# Editing a minibinder against a BFN domain protein

The target is a BFN domain-containing protein from Caldivirga.

Target sequence: MPNQETTKDYLEAVVEGVYVTSTGAEAVMLLSTEEWGDFVLPIWIGMAEALSIQKAMGQTDFPRPLTHDLLVDILERLNATIEKVTIDALVDHTYTATIYLKDNRTGSQHYIDARPSDAVAVALRVNAPIFVANHLKQYTVSINELLGKSNQEEGEEGKSI

Starting binder sequence: NRELKRRIRELIAEVRRLIKKLKNIDPDDEEEKREIMEEMESAFGEFGQIVFDVEEENEEEEDEEIQDLLEELKRAMTILMLLQDKKLQ

Computed backbone of the complex, before any changes:
Amino acid sequence: MPNQETTKDYLEAVVEGVYVTSTGAEAVMLLSTEEWGDFVLPIWIGMAEALSIQKAMGQTDFPRPLTHDLLVDILERLNATIEKVTIDALVDHTYTATIYLKDNRTGSQHYIDARPSDAVAVALRVNAPIFVANHLKQYTVSINELLGKSNQEEGEEGKSI
Amino acid sequence: NRELKRRIRELIAEVRRLIKKLKNIDPDDEEEKREIMEEMESAFGEFGQIVFDVEEENEEEEDEEIQDLLEELKRAMTILMLLQDKKLQ
């Protein structure tokens, strides 16, 4: 299949997973795209945000509404739609995201700067598509390359500076 | 500052060592699994402390070498967590 039409600046992504450290202090969200194959973009996030994303994915049965649930309810009451979210850049060691919001009463479009964790949390709740900037591929990790035992040399871990 | 860089480098090495151990773990060796889980908990604890200490240092001026090391550490930690999910269940 030719992929010349996939030289887009943004690629549709899914949440591959959310993993929490055994200490409960740190969490990482993994984003994947079809175009990146077995490479995933890891974004380290806070525990509250990790729980929120896990709840939106149906991975926990948290009985009370979380902050993102409230936010979505407020947007609905104001007749606003989240059309998509984008993960845009790594600026000053922090990932940035944008929520694309449409005010259905006026037709106005709004672009809201957000943390990736918040953007993903609300997108999942309203089934809005998530996109990642293609240039973020440089920050991905390969699941198969790092987990597999094909030609991997055991001593290569010492090459970093 | 120098001590922080040393701590980050040491943790990177420890995480890479744990990655190698986990890739080669015998799935039926419950003692080895328990031992690795203990070592991983220690590594995660130090990771959290490093993240906290780096954030404190950034209040004055960012050290680019520390940030580069932290990025390398985060990549290694990501792999370790993926392996934990896959190998220790």

Every structure here, and every gain, loss or tie, is computed rather than measured.

## Around the target's Trp44 and Ser22–Thr23 loop

What happens on changing binder Lys74 to Tyr, where the third helix rests against target Trp44? The calculation disfavors this mutant. Tyrosine still meets Trp44, but its rigid ring may fit there less comfortably than lysine's flexible chain.

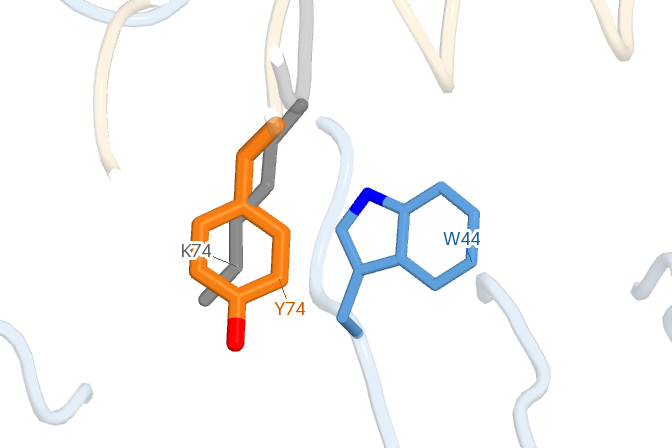
Binder Lys74 to Tyr beside target Trp44, with the old side chain gray, the new one orange and target residues blue. The close-ups each come from a single predicted structure, whose polar contacts are dashed; some don't hold up in repeat predictions, and the text doesn't count them.

What about binder Lys20 to Arg, at a first-helix position with no lasting target contact? The calculation is indifferent, and the starting design stays. Arginine keeps the charge and finds no steady partner either, which probably explains the tie.

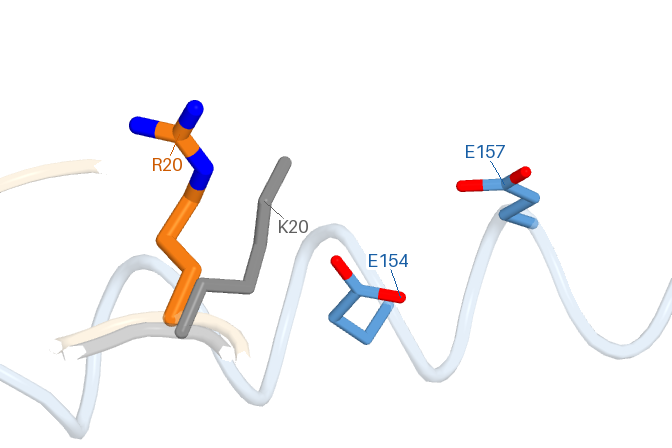
Binder Lys20 to Arg, with target Glu154 and Glu157.

How does binder Glu41 to Tyr fare, where the second helix only grazes target Ser22 and Thr23? It is favored and becomes the best design so far. Tyrosine settles against both residues, suggesting that a broad ring covers this loop better than a flexible, charged chain.

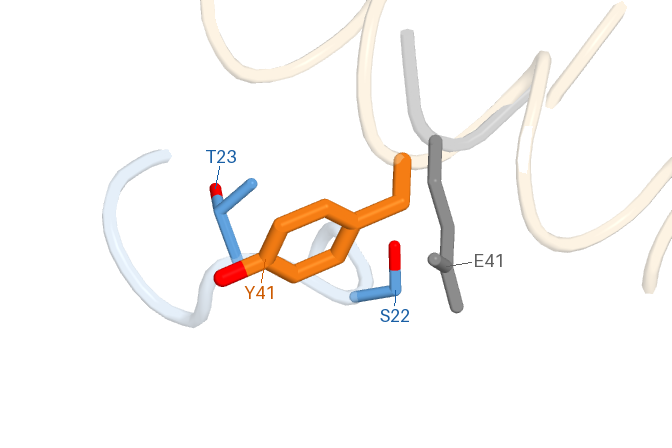
Binder Glu41 to Tyr beside target Ser22 and Thr23.

## From the target's His93 to its Tyr19 strand

What follows from two third-helix edits, binder Glu71 to Asp and Met81 to Leu? The glutamate hydrogen-bonds to target His93, and the methionine lies on target Tyr19, Val20 and Thr21. The calculation favors the pair, and both are carried forward.

Asp71 keeps the bond and also nestles against His93, while Leu81 retains those three neighbors. Binder Arg16 and Leu83 gain contacts with target Ile161 and Leu146, respectively. Shorter, less flexible side chains may fit more snugly, though neither edit can be credited alone.

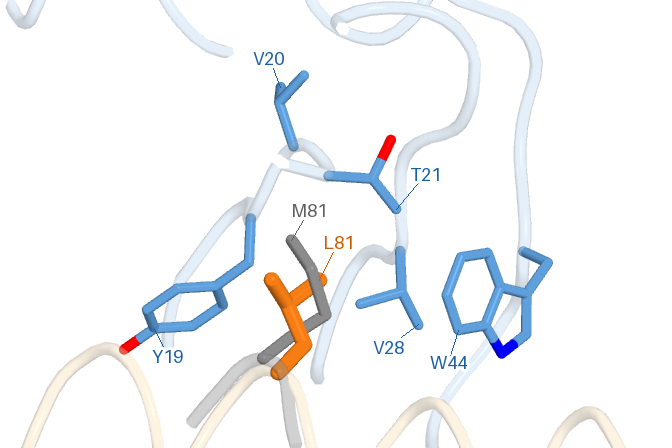
Binder Met81 to Leu among target Tyr19, Val20, Thr21, Val28 and Trp44.

What if binder Asp71 to Tyr joins Asp85 to Leu, replacing acids that touch target His93 and Tyr19, respectively? This mutant is disfavored and dropped. Leu85 stays on Tyr19, but Tyr71 leaves His93 for target Tyr139. Losing the histidine hydrogen bond is a plausible cost, although either edit could be responsible.

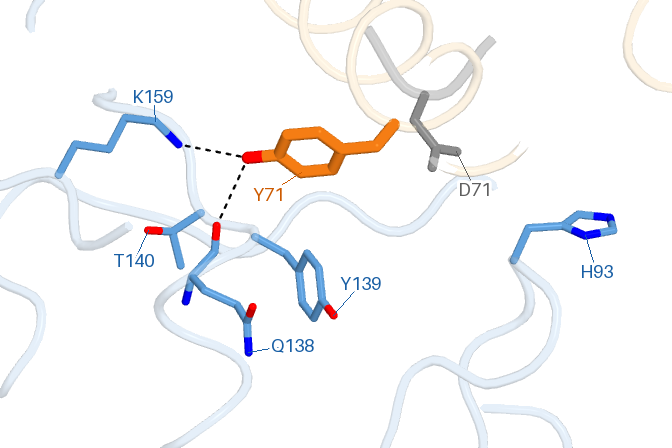
Binder Asp71 to Tyr, with target His93, Tyr139 and nearby residues.

How do binder Tyr41 to Phe and Gln67 to Met work together? The tyrosine covers target Ser22 and Thr23, and the third-helix glutamine leans on target His93. The mutant comes out level with the best design so far and is not kept. Both replacements hold the same partners, while binder Arg16 loses target Ile161. The ring at 41 may matter more than its hydroxyl, unless the edits offset each other.

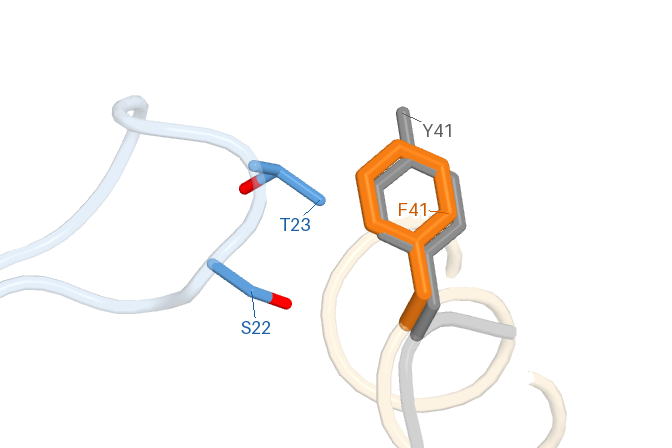
Binder Tyr41 to Phe beside target Ser22 and Thr23.

What comes of binder Lys23 to Leu with Leu81 to Thr? The first-helix lysine hydrogen-bonds to the backbone of target Glu145, and Leu81 sits on target Tyr19, Val20 and Thr21. The calculation disfavors the combination, so it is set aside.

Leu23 trades the bond for contact with target Leu147, and Thr81 keeps only Tyr19. Binder Arg16, Arg75 and Leu82 also lose target Ile161, Lys159 and Leu146, respectively. Small, polar threonine may cover the strand poorly, but its effect cannot be separated from the edit at 23.

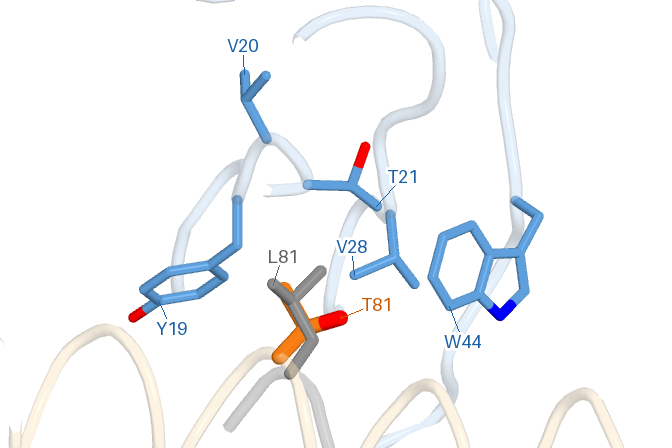
Binder Leu81 to Thr among target Tyr19, Val20, Thr21, Val28 and Trp44.

## The target's Leu30 patch and surrounding loops

What is the effect of binder Lys20 to Glu with Arg75 to Asn? The lysine brushes target Gln152, while the third-helix arginine lies against target Lys159, another positive charge. The calculation shows no clear preference, and neither edit stays.

Glu20 has no stable partner, Asn75 meets target Val141, and binder Leu81 shifts from target Val20 to Trp44. Any relief from charge repulsion may be small or balanced by other changes.

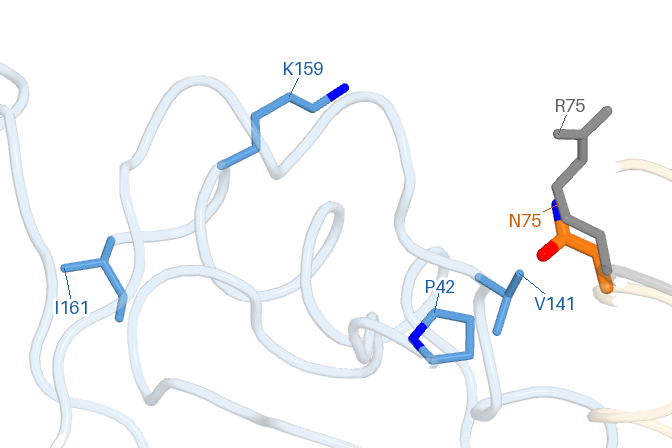
Binder Arg75 to Asn, with target Pro42, Val141, Lys159 and Ile161.

And binder Arg16 to Lys with Tyr41 to Arg? The first-helix arginine touches target Ile161, and the tyrosine lies across target Ser22 and Thr23. This pair is disfavored and discarded. Lys16 keeps Ile161 and binder Leu83 gains target Leu147, but Arg41 only skims the loop. Loss of the ring is the likelier cause, since tyrosine and phenylalanine both sit closely here, whereas glutamate and arginine do not.

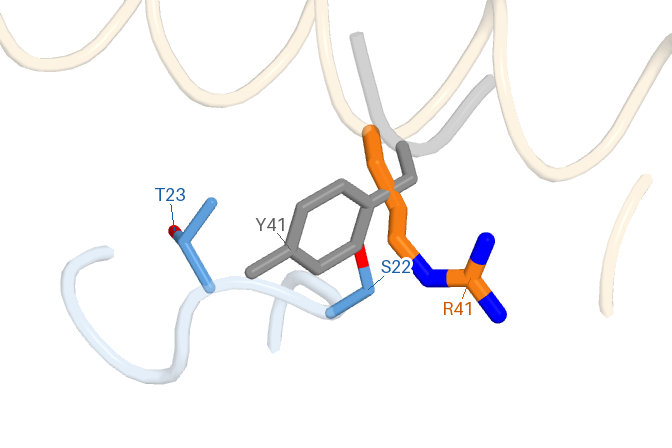
Binder Tyr41 to Arg beside target Ser22 and Thr23.

What happens when binder Gln67 to Met accompanies Leu82 to Met? Along the third helix, the glutamine touches target His93, and the leucine touches target Tyr19, Leu30 and Leu146. Favored by the calculation, this mutant becomes the best design so far.

Met67 stays on His93, while Met82 keeps Leu30 and exchanges its other partners for target Val40 and Ile143. Binder Asp85 gains a hydrogen bond to target Tyr19, and binder Leu81 moves from target Val20 to Trp44. Binder Arg75 and Lys86 release target Lys159 and Leu147, respectively. An unbranched chain at 82 may reach further into the hydrophobic patch. The earlier tie involving Met67 also points toward Met82, but neither edit is tested alone.

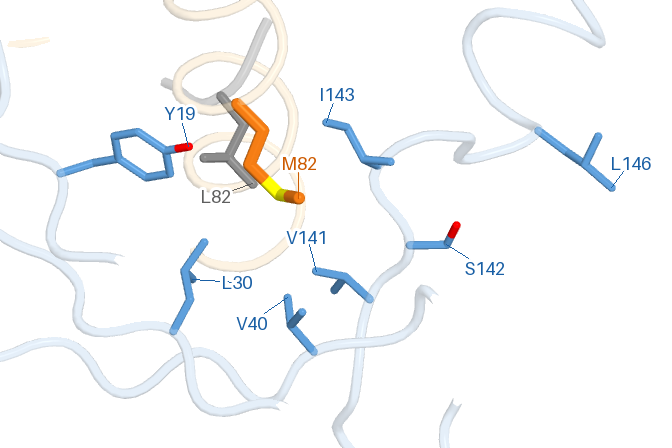
Binder Leu82 to Met, with target Leu30, Val40, Ile143 and their neighbors.

How does binder Gly45 to Val fare with Gln84 to Arg? The second-helix glycine grazes target Thr23, and the third-helix glutamine has no regular target partner. The result is a tie, and neither is retained. Val45 still hardly reaches Thr23. Arg84 hydrogen-bonds to the backbone of target Val20, but binder Asp85 loses its bond to target Tyr19, so gain and loss may cancel.

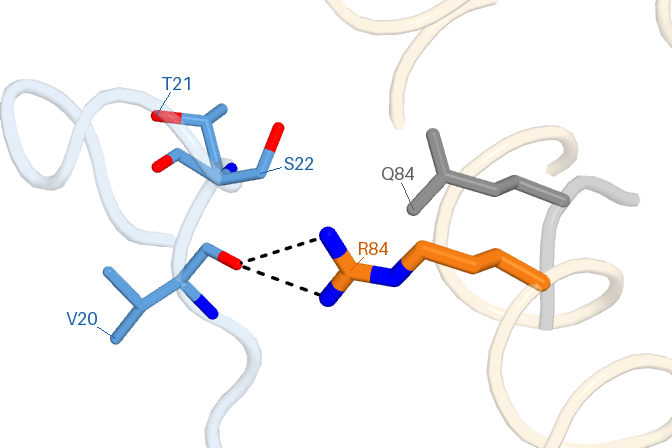
Binder Gln84 to Arg beside target Val20, Thr21 and Ser22.

## The interface rim and the target's Trp44

What of binder Lys23 to Asn, replacing the hydrogen-bond donor to the backbone of target Glu145? The calculation rates it about the same, so lysine stays. The bond disappears, but binder Asn23 and Leu83 both pick up target Leu147, perhaps in compensation.

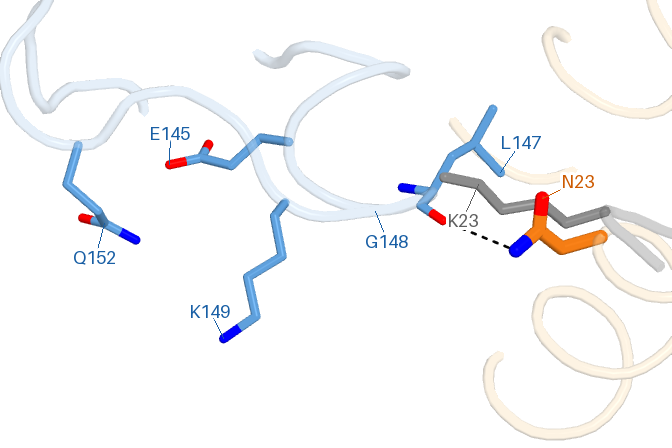
Binder Lys23 to Asn, with target Glu145, Leu147 and nearby residues.

What follows from removing two negative charges through binder Glu59 to Ala and Asp68 to Asn? The loop glutamate has no persistent target contact, and the third-helix aspartate just brushes target His93. The outcome is neutral, and the edits are left behind. Both replacements remain equally uninvolved, suggesting that these charges matter little to the interface.

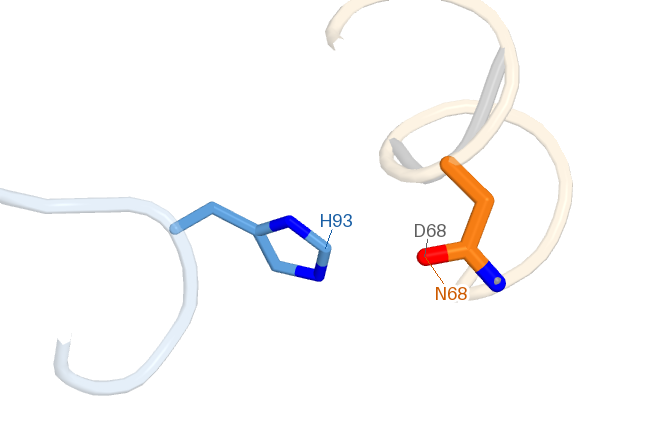
Binder Asp68 to Asn near target His93, with the old binder overlaid on the new pose.

What does binder Met77 to Ala do, at a third-helix position resting on target Trp44? It is neither favored nor disfavored, and methionine remains. Alanine still reaches Trp44, so a long chain seems unnecessary. Target Ser22 gains a hydrogen bond to the backbone of binder Tyr41 but loses binder Phe44, and binder Asp85 loses its bond to target Tyr19.

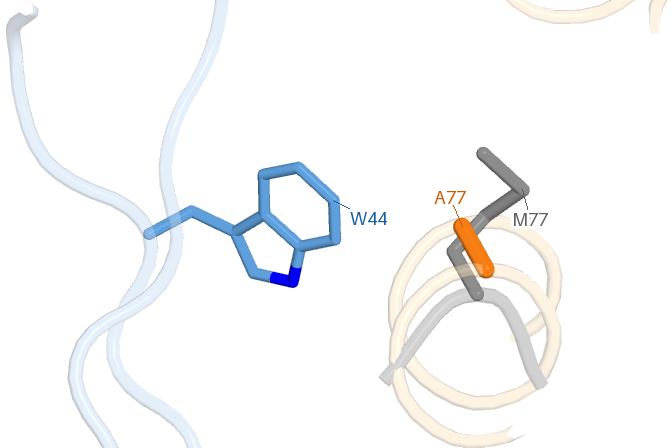
Binder Met77 to Ala beside target Trp44.

How about binder Asp28 to Ser, at a loop position that does not engage the target? The calculation finds little difference, and the edit is not adopted. Serine is likewise out of reach. Binder Lys23 gains a hydrogen bond to the backbone of target Leu146, without evident benefit.

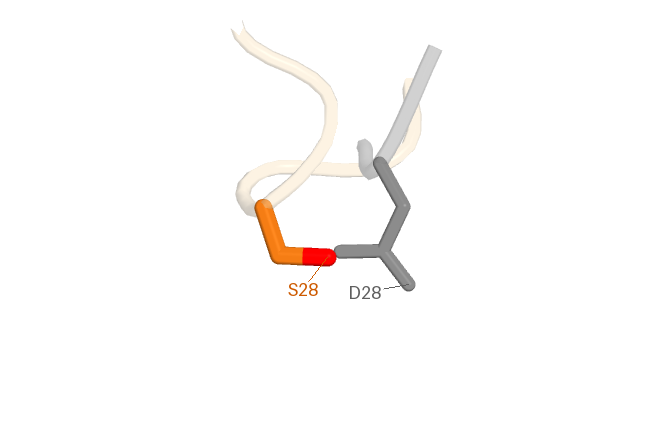
Binder Asp28 to Ser, with no target residue near enough to draw.

What results from binder Val51 to Asn, where the second helix lightly touches target Glu26? The mutant ties with the best design so far, so valine stays. Asparagine makes the same glancing contact, probably too slight for its polarity to matter.

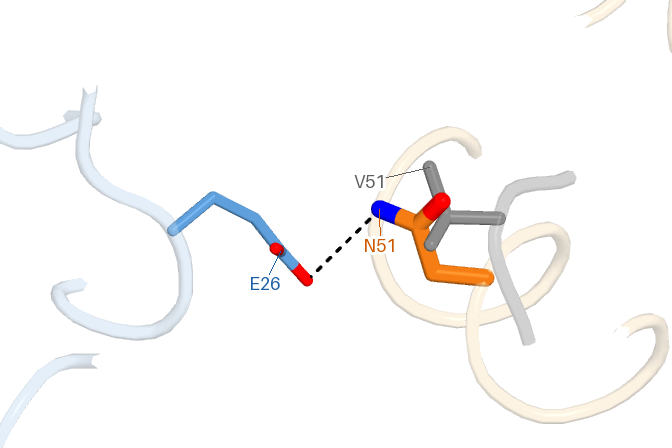
Binder Val51 to Asn near target Glu26.

## The whole interface

The best design overall carries binder Glu41 to Tyr, Gln67 to Met, Glu71 to Asp, Met81 to Leu and Leu82 to Met. The calculation favors it over the start by a wide margin and predicts its interface with confidence.

Final binder sequence: NRELKRRIRELIAEVRRLIKKLKNIDPDDEEEKREIMEEMYSAFGEFGQIVFDVEEENEEEEDEEIMDLLDELKRAMTILLMLQDKKLQ

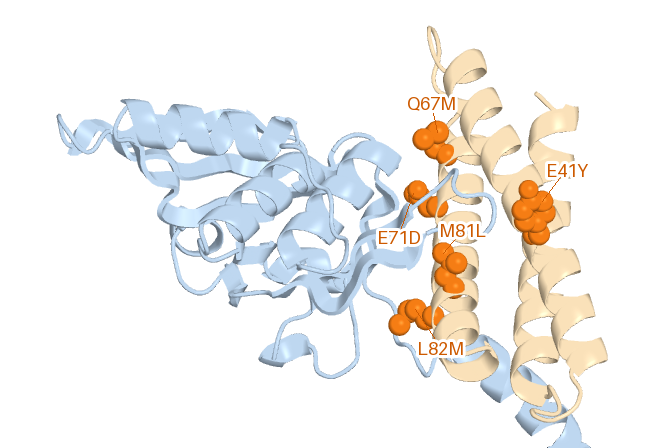
The final complex, with the target pale blue, the binder pale orange and side chains that differ from the start as orange spheres.

The predictions favor a binder whose third helix lays hydrophobic side chains across the target's strands: Leu81 on target Tyr19, Thr21 and Trp44, and flexible Met82 on target Leu30, Val40 and Ile143. Short hydrogen-bonding acids flank them, Asp71 at target His93 and Asp85 at target Tyr19, with binder Met67 also on His93. These preferences all come from paired edits. The clearest single preference is for an aromatic ring at binder position 41, over target Ser22 and Thr23.

Binder Phe47, Lys74, Met77 and Thr78 surround target Trp44, and binder Phe44 covers target Thr21 and Ser22. Position 77 tolerates alanine, while 44, 47 and 78 are untested. Binder Lys23 and Arg75 bond to the target's backbone, though mutants with asparagine at either hold level.

The predictions argue against tyrosine at binder position 74 and, less certainly, against a charged chain at 41, a bulky ring at 71 or a small polar residue at 81. Among positions with little initial target contact, only 41 yields a predicted gain, where the new ring turns a glancing touch into close packing.